Substitutions in a minibinder designed against a DUF6699 domain-containing protein

Target, a DUF6699 domain-containing protein from Microascaceae (possibly one domain of it): MAATAKKTDVRNINDLEKEGIELKISPETQKTGWKINTSPSTVDDPAVLKELLTTPAVKRIDLQFPLGIEVTARNLKGVTIKDALDAIHKAYKKRADDELDNPYLAGFEWDKEESWTKLIVHLSKTSSAPIEKKKKK

Starting binder, 88 residues: MSEEERRRLIESLRREALDKFELARKVMAKYGDEEYAEILKRMVLEFVDEGEEEGIVVVKSPKRLYRVKFRVINDRIFMRLKIKPLNQ

This is the structural model for those sequences.
């Protein structure tokens, strides 16, 4: 197909507030099955790592943990899920399992009342997606 | 969604919330307010049991305000605890 490709509109996250643009986070980030002290390649479905983390795509985003640390993911072509997990892993790769109360990535939350430019990192005790996810029909 | 599927989702969300309340209890215990963590837990679980997908619960101790905001996003429950000293 020779159609003109849509140009990726990669934003500076600092511009979103004045433009009234609310971030949406890829739902795949809630289904990774990933322990944060292990390589991002160990996610349940590595193909999701290439997907953009947010819509719209942003060049930089801060990831805020419940324990007070903050890491930053950067990609001039748009921060991907891999970029986010790499930033997290760099901070946690040397932590043993018994040093982590909630080792699994559960997802990210954007809450403009807390910050327009940061995502809140949510962790969980288990890797689980809900087990009731049976496809009907 | 069938009623059975909804009930199973609520049970799953409840289990996930309980894990998060253990962390909240530890934090509140550091401030001497562990007894208020049980009240906070009960209030949030009532919302979850009723199928609410978001809510804010506030509990006050003599010296601190504890606020939990929860949201259900894609069948997962996310909870955040904020702590503010009461102004005397």
């Amino acid at each position: 197909m020779a159609a003109t490709a849509k140009k990726t509109d990669v934003r500076n996250i600092n511009d979103l507030e004045k433009e009234g643009i609310e971030l949406k986070i890829s739902p795949e980030t809630q289904k990774t099955g990933w322990k944060i002290n292990t390589s991002p390649s160990t996610v349940d479905d590595p193909a999701v790592l290439k997907e953009l983390l947010t819509t719209p795509a942003v060049k930089r985003i801060d990831l805020q943990f419940p324990l007070g640390i903050e890491v930053t993911a950067r990609n001039l072509k748009g921060v991907t899920i891999k970029d986010a997990l790499d930033a997290i892993h760099k901070a946690y790769k040397k932590r043993a399992d018994d040093e982590l109360d909630n080792p699994y990535l559960a997802g990210f939350e954007w809450d403009k009342e807390e910050s327009w430019t940061k995502l809140i990192v949510h962790l969980s005790k288990t890797s689980s997606a809900p087990i009731e996810k049976k496809k009907k029909k | 969604m069938s009623e059975e599927e909804r009930r199973r989702l609520i049970e799953s969300l409840r289990r996930e919330a309980l894990d998060k309340f253990e962390l909240a209890r530890k934090v509140m215990a550091k401030y001497g307010d562990e007894e208020y963590a049980e009240i906070l837990k009960r209030m949030v679980l009532e919302f979850v049991d009723e199928g609410e997908e978001e809510g804010i619960v506030v509990v006050k101790s003599p010296k601190r305000l504890y606020r939990v905001k929860f949201r259900v996003i894609n069948d997962r429950i996310f909870m955040r605890l904020k702590i503010k000293p009461l102004n005397q």

The site centres on target strands containing Ala106 to Glu109, Ile120 and His122 to Ser124. Around them lie a helix bearing Gln30, an acidic loop with Asp111, Glu113 and Glu114, and loops carrying Leu67, Asp101, Lys125 and Pro130. The starting binder meets this surface with its first helix and its second and third strands. All structures and outcomes described here come from computation, and none has been measured. Each step is made on, and compared with, the working design, meaning the best design up to that point.

Step 1. Arg8→Glu is predicted to be tolerated, with about the same result as the starting design. Arg8, in the binder's first helix, only grazes target Ile131, and glutamate makes no persistent contact. A position this peripheral apparently has little to gain or lose from a reversal of charge. The working design keeps Arg8.

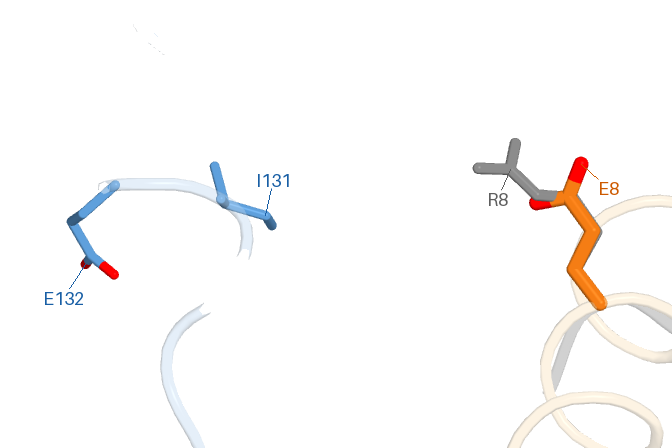
Arg8→Glu near target Ile131 and Glu132, with the old side chain in gray, the new one in orange and target residues in blue. These views use one predicted model apiece and draw its polar contacts as dashes; some don't hold up in repeat predictions, and the text doesn't count them.

Step 2. With Leu13→Arg, predicted binding is improved. Neither side chain at this first-helix position holds a contact with the target, so the changes appear elsewhere. Binder Arg67 gains a salt bridge to target Glu114, binder Ile73 settles against target Glu109, and binder Arg80 meets target Pro66. The benefit seems indirect, and the contacts do not show how it arises. Arg13 enters the working design.

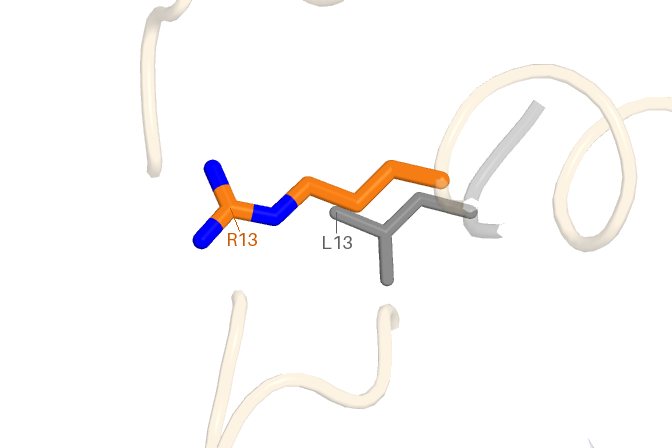
Leu13→Arg, with no target residue close enough to be drawn.

Step 3. Ile73→Thr is predicted to be severely damaging. In the binder's second strand, Ile73 makes a backbone hydrogen bond to target Gln30 and rests against target Glu109. With threonine, the complex cannot be placed reliably, so there are no new contacts to interpret. Threonine keeps the branch at the β-carbon but is smaller and polar, which suggests that the nonpolar bulk of isoleucine matters. Ile73 stays.

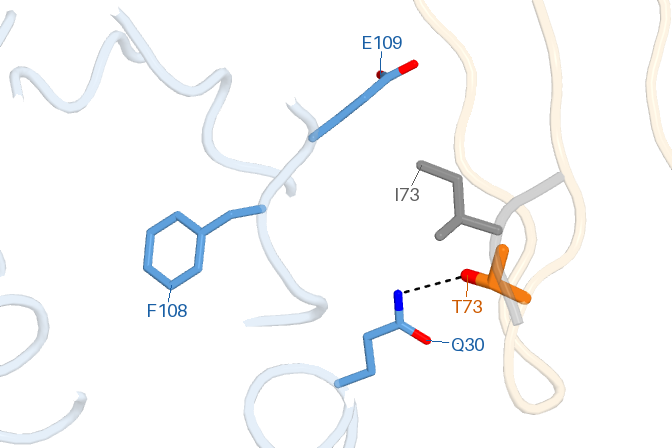
Ile73→Thr beside target Gln30, Phe108 and Glu109.

Step 4. Asp19→Gly reduces predicted binding. This first-helix position touches target Lys125 only lightly with either residue, while binder Arg80 loses its contact with target Pro66. Glycine removes a negative charge near the lysine and is a poor helix former. Either could contribute, although so faint a contact settles neither explanation. Asp19 is retained.

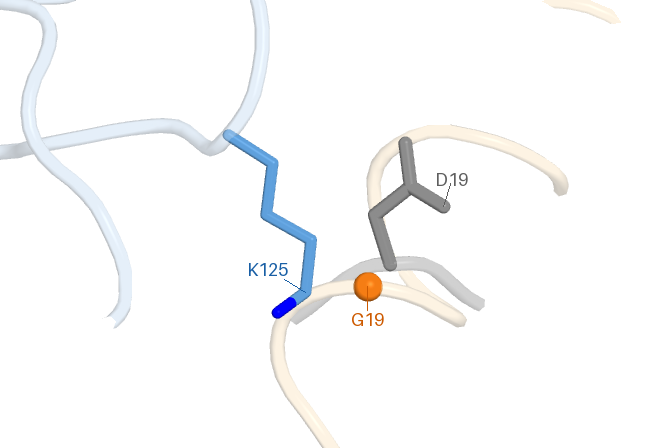
Asp19→Gly next to target Lys125.

Step 5. Arg67→Gln + Lys69→Glu is predicted to be very harmful. Both positions lie in the binder's second strand, facing the target's acidic loop. Arg67 pairs with target Glu114, and Lys69 with target Asp111 and Glu113. Gln67 has no lasting contact, and Glu69 puts a negative charge close to Asp111 and Glu114. Binder Arg80 also exchanges target Pro66 for His122. Lost salt bridges and added repulsion are a likely cause, but this step cannot divide the cost between the substitutions. Neither is kept.

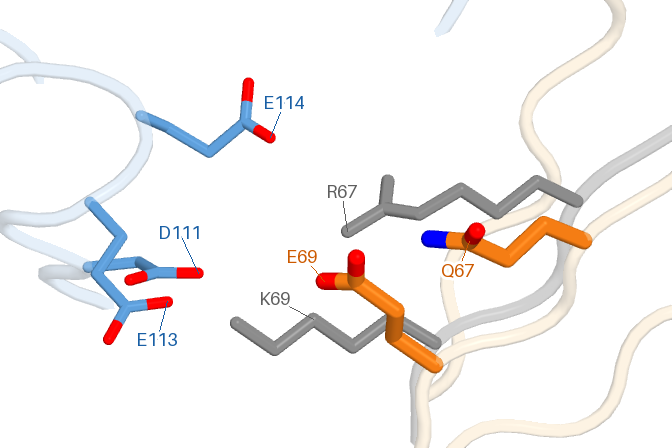
Arg67→Gln + Lys69→Glu opposite target Asp111, Glu113 and Glu114.

Step 6. Lys84→Phe is predicted to be advantageous. Position 84, in the binder's third strand, has no consistent target contact before or after the substitution. The one gain is a salt bridge from binder Lys69 to target Glu114. Phenylalanine generally suits β-strands and might steady the binder's sheet, though the contacts cannot confirm this. Phe84 is carried forward alongside Arg13.

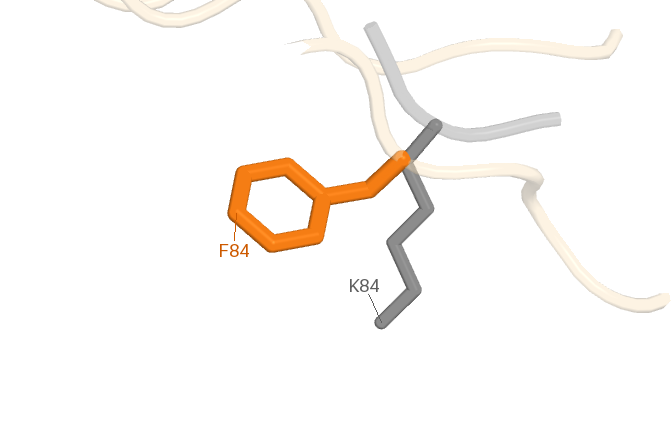
Lys84→Phe, with no target residue near enough to be shown.

Step 7. Predicted binding is reduced by Lys69→Arg. The arginine forms salt bridges to target Asp111 and Glu114, just as the lysine does, while binder Arg80 shifts from target Pro66 to His122. Positive charge alone therefore seems insufficient. The bulkier guanidinium group may fit less well beside the binder's other basic residues, but the unchanged pairings leave the cause open. The working design keeps Lys69.

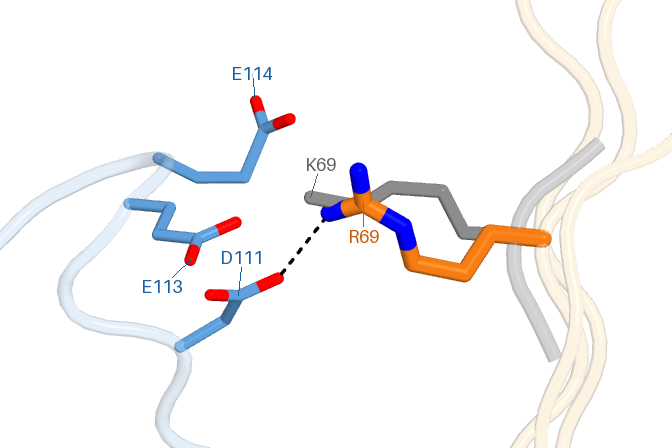
Lys69→Arg facing target Asp111, Glu113 and Glu114.

Step 8. Arg8→Ala leaves predicted binding essentially unchanged. Neither residue engages the target persistently, and a new contact between binder Leu23 and target Asp101 brings no clear benefit. Together with step 1, this suggests that position 8 needs neither a particular charge nor a long side chain. Alanine is not adopted.

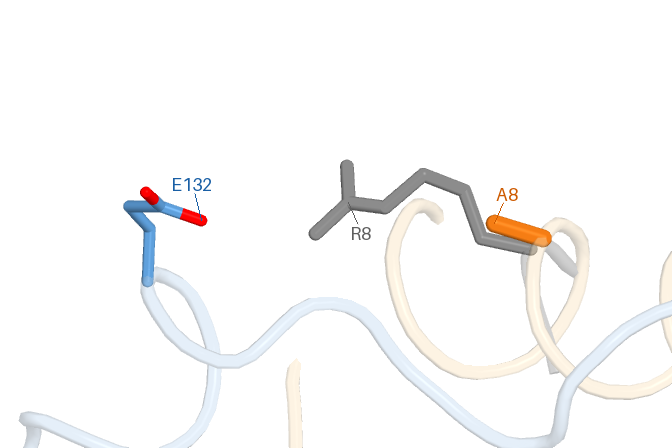
Arg8→Ala near target Glu132.

Step 9. Ile73→Leu is predicted to be harmful. Leucine preserves both the backbone hydrogen bond to target Gln30 and the contact with target Glu109, and binder Arg71 even gains a hydrogen bond to the backbone of target Trp110. The contacts thus do not account for the loss. Leucine has isoleucine's size without its β-branch, and threonine has the branch without the nonpolar bulk, so this strand position may need both. Ile73 remains.

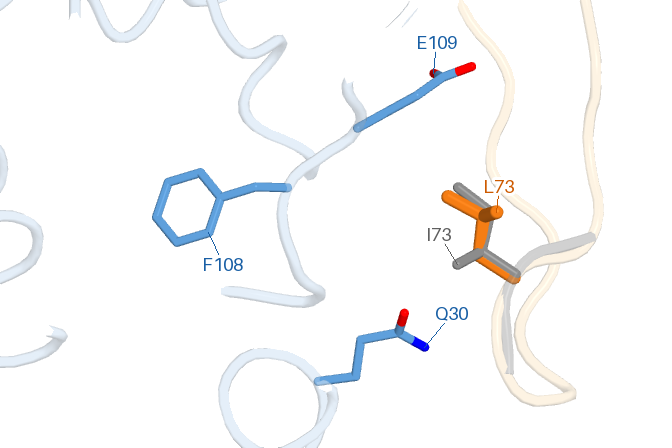
Ile73→Leu beside target Gln30, Phe108 and Glu109.

Step 10. With Arg67→His, predicted binding is reduced. The salt bridge from position 67 to target Glu114 disappears without replacement, and binder Lys69 loses its bridge to the same glutamate. Histidine is shorter than arginine and mostly uncharged at neutral pH. Like the glutamine of step 5, it probably lacks the reach and charge to hold the acidic loop. Arg67 is retained.

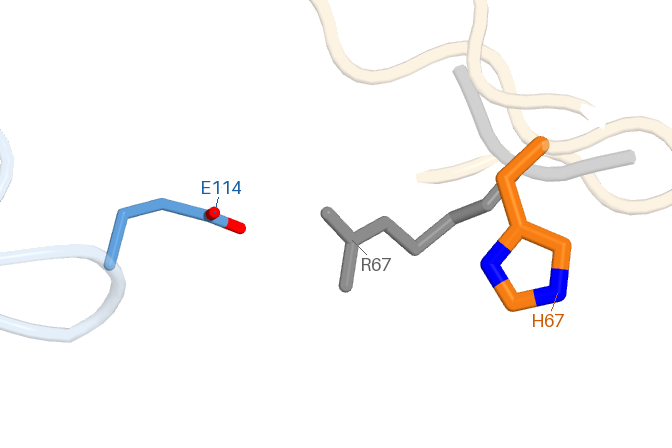
Arg67→His opposite target Glu114.

Step 11. Asp19→Glu is predicted to be damaging. The longer side chain still only brushes target Lys125, now along with Thr126. Because glutamate keeps the negative charge and favors helices, neither charge nor helix propensity can alone explain the losses with both glycine and glutamate. Aspartate's short reach may suit the position, though the contacts give little evidence. Asp19 stays in the working design.

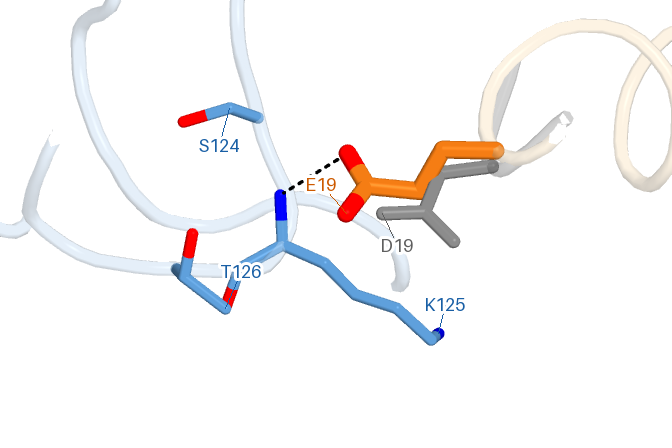
Asp19→Glu near target Ser124, Lys125 and Thr126.

Step 12. Glu16→Trp + Arg76→Tyr greatly reduces predicted binding. In the binder's first helix, Glu16 lies against target Pro130, whereas tryptophan merely skims target Thr126, Ser127 and Ser128. In the third strand, Arg76 hydrogen-bonds to the backbone of target Gln30 and contacts Ala106 and Ala129, and tyrosine keeps only Ala106. Binder Ile73 trades target Glu109 for Gln30, while binder Asn74 and Arg80 lose their close fit with target Gln30 and Pro66, respectively. Two rigid rings may fit poorly where flexible side chains sat, but their separate effects are unresolved here. Both are discarded.

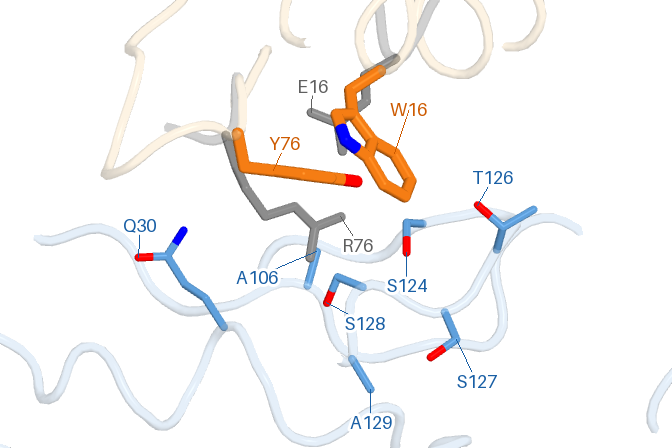
Glu16→Trp + Arg76→Tyr among target Gln30, Ala106, Ser124 and Thr126 to Ala129.

Step 13. Ala17→Val is predicted to be helpful. Neither residue holds a target contact, but neighbors in the first helix gain some: binder Glu22 forms a salt bridge with target Lys125, and binder Leu23 meets target Asp101. Binder Arg76 moves its hydrogen bond from the backbone of target Gln30 to Ser124. The larger side chain may adjust how the helix sits within the binder, and hence how it meets the target. Val17 joins the working design.

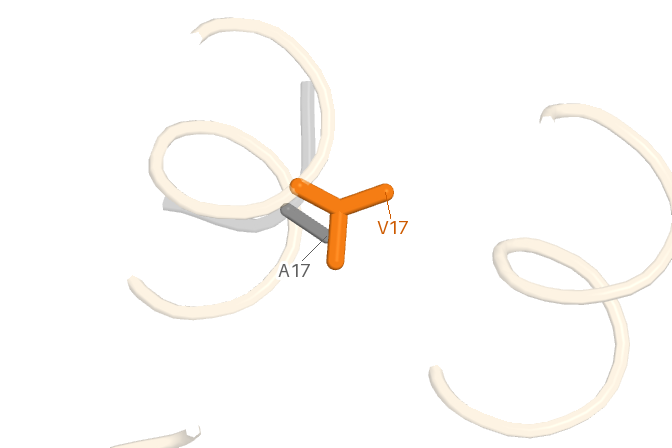
Ala17→Val, with no target residue within drawing distance.

Step 14. Predicted binding falls sharply with Arg76→Lys. Arginine lies against target Ala106 and Ala129 and hydrogen-bonds to Ser124. Lysine gives up these interactions for hydrogen bonds to the backbone of target Gln30 and Ala106, and binder Asp19 loses its contact with target Lys125. Since the charge is conserved, the important feature is probably arginine's long side chain and flat guanidinium group, which can cover surface while donating hydrogen bonds. Arg76 is kept.

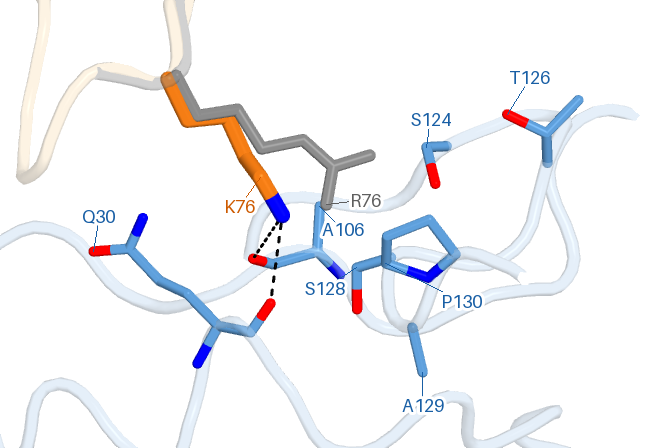
Arg76→Lys surrounded by target Gln30, Ala106, Ser124 and Ala129.

Step 15. Tyr36→Asp + Met79→Pro improves predicted binding. Position 36, in the binder's second helix, has no sustained target contact with either residue. Position 79, in the third strand, grazes target His122 both before and after. Its neighbors change, with binder Arg80 gaining contact with His122 and binder Phe78 losing target Gly107. Proline restricts the backbone and might reshape the strand locally, but the contacts do not explain the gain, and neither substitution is tested alone. Both are carried forward.

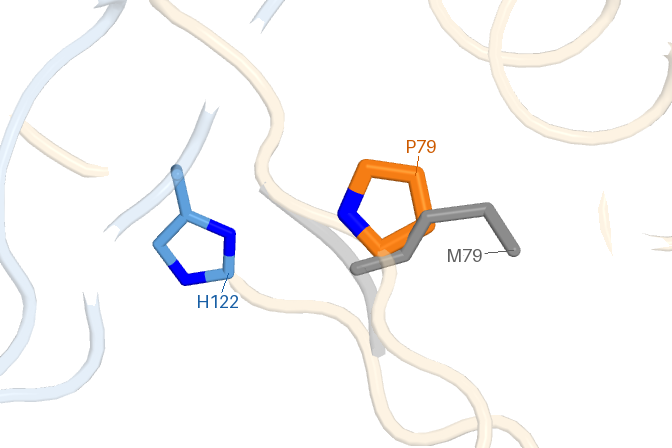
Met79→Pro next to target His122.

Step 16. Arg76→Tyr, this time on its own, is predicted to be harmful. The contact with target Ala106 and the hydrogen bond to Ser124 give way to a hydrogen bond with the backbone of target Ser128. Binder Glu16 loses target Pro130, and a new salt bridge from binder Lys82 to target Glu114 does not compensate. Neither lysine nor tyrosine appears to reproduce arginine's combination of shape and hydrogen bonding. Arg76 remains.

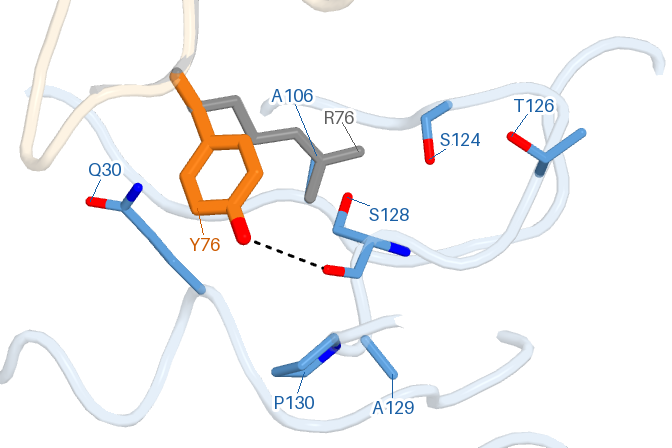
Arg76→Tyr among target Ala106, Ser124, Ser128 and Pro130.

Step 17. Phe78→Met is predicted to be harmless, with no clear advantage. In the binder's third strand, Phe78 covers target Gln30, Ala106 and His122, and methionine keeps Gln30 and His122. A sizeable nonpolar side chain seems sufficient here, even without an aromatic ring. The working design retains Phe78.

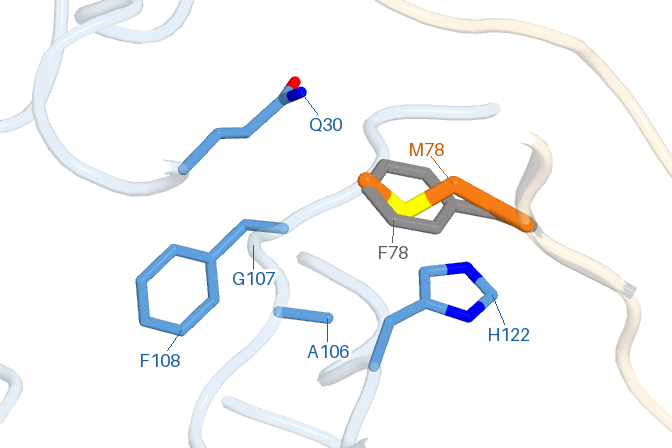
Phe78→Met against target Gln30, Ala106 and His122.

Step 18. Arg71→Ile is predicted to be highly damaging. Arg71, in the binder's second strand, forms a salt bridge with target Glu109. Isoleucine sits against Glu109 and target His122 but cannot balance the charge, and the binder shifts on the target. Binder Glu16, Glu22 and Leu23 lose target Pro130, Lys125 and Asp101, respectively. New contacts from Leu23 to target Leu67, and from binder Ile73 to target Gln30 and Gly107, do not make up for this. The salt bridge probably helps fix the orientation of the whole binder, and Arg71 is kept.

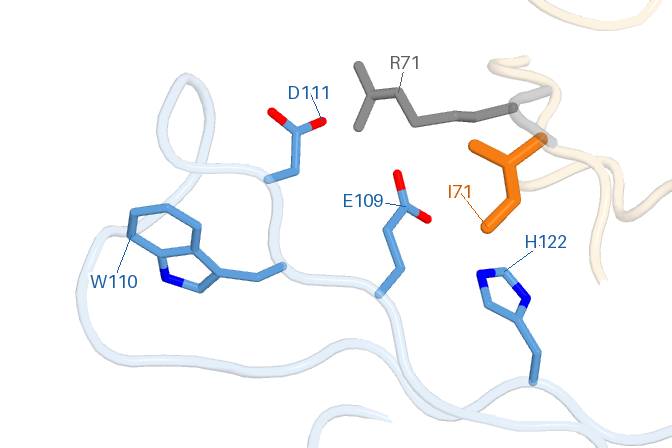
Arg71→Ile beside target Glu109, Trp110, Asp111 and His122.

The best design overall is that of step 15, carrying Leu13→Arg + Ala17→Val + Tyr36→Asp + Met79→Pro + Lys84→Phe. Its predicted binding is greatly improved over the start, and its interface is modelled with confidence.

Final binder: MSEEERRRLIESRRREVLDKFELARKVMAKYGDEEDAEILKRMVLEFVDEGEEEGIVVVKSPKRLYRVKFRVINDRIFPRLKIFPLNQ

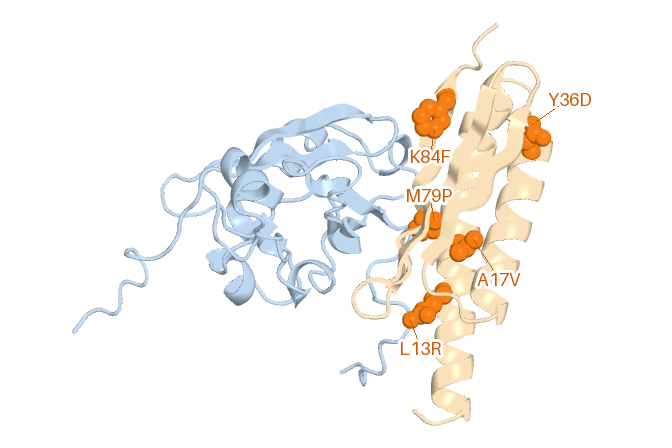
The final complex, with the target in pale blue, the binder in pale orange and the side chains that differ from the start as orange spheres.

For this target, the predictions favor a basic binder sheet facing the acidic patch. Binder Arg67 pairs with target Glu114, Lys69 with Asp111, Glu113 and Glu114, and Arg71 with Glu109. Binder Arg80, which is not varied, pairs with target Glu109, Asp111 and Glu114 while lying against Pro66, Ile120 and His122. Beside this patch, the preferred binder residues are a nonpolar, β-branched Ile73 near target Gln30 and Glu109, Arg76 at target Ala106 and Ser124, and phenylalanine or methionine at position 78 over target Gln30 and His122.

The rim is completed by binder Asn74 at target Gln30, binder Leu81 and Ile83 at target Leu67, and the first helix. In that helix, Ser12 and Glu16 meet target Pro130, Asp19 and Glu22 meet Lys125, Lys20 bonds to the backbone of Leu123, and Leu23 and Lys26 meet Asp101. Position 8 accepts varied side chains.

The predictions argue against removing or reversing positive charge opposite the acidic patch, and against assuming that similar residues are interchangeable at binder positions 19, 69, 73 and 76. They favor preserving these residues and seeking gains at positions with little or no direct target contact, where all the retained substitutions lie.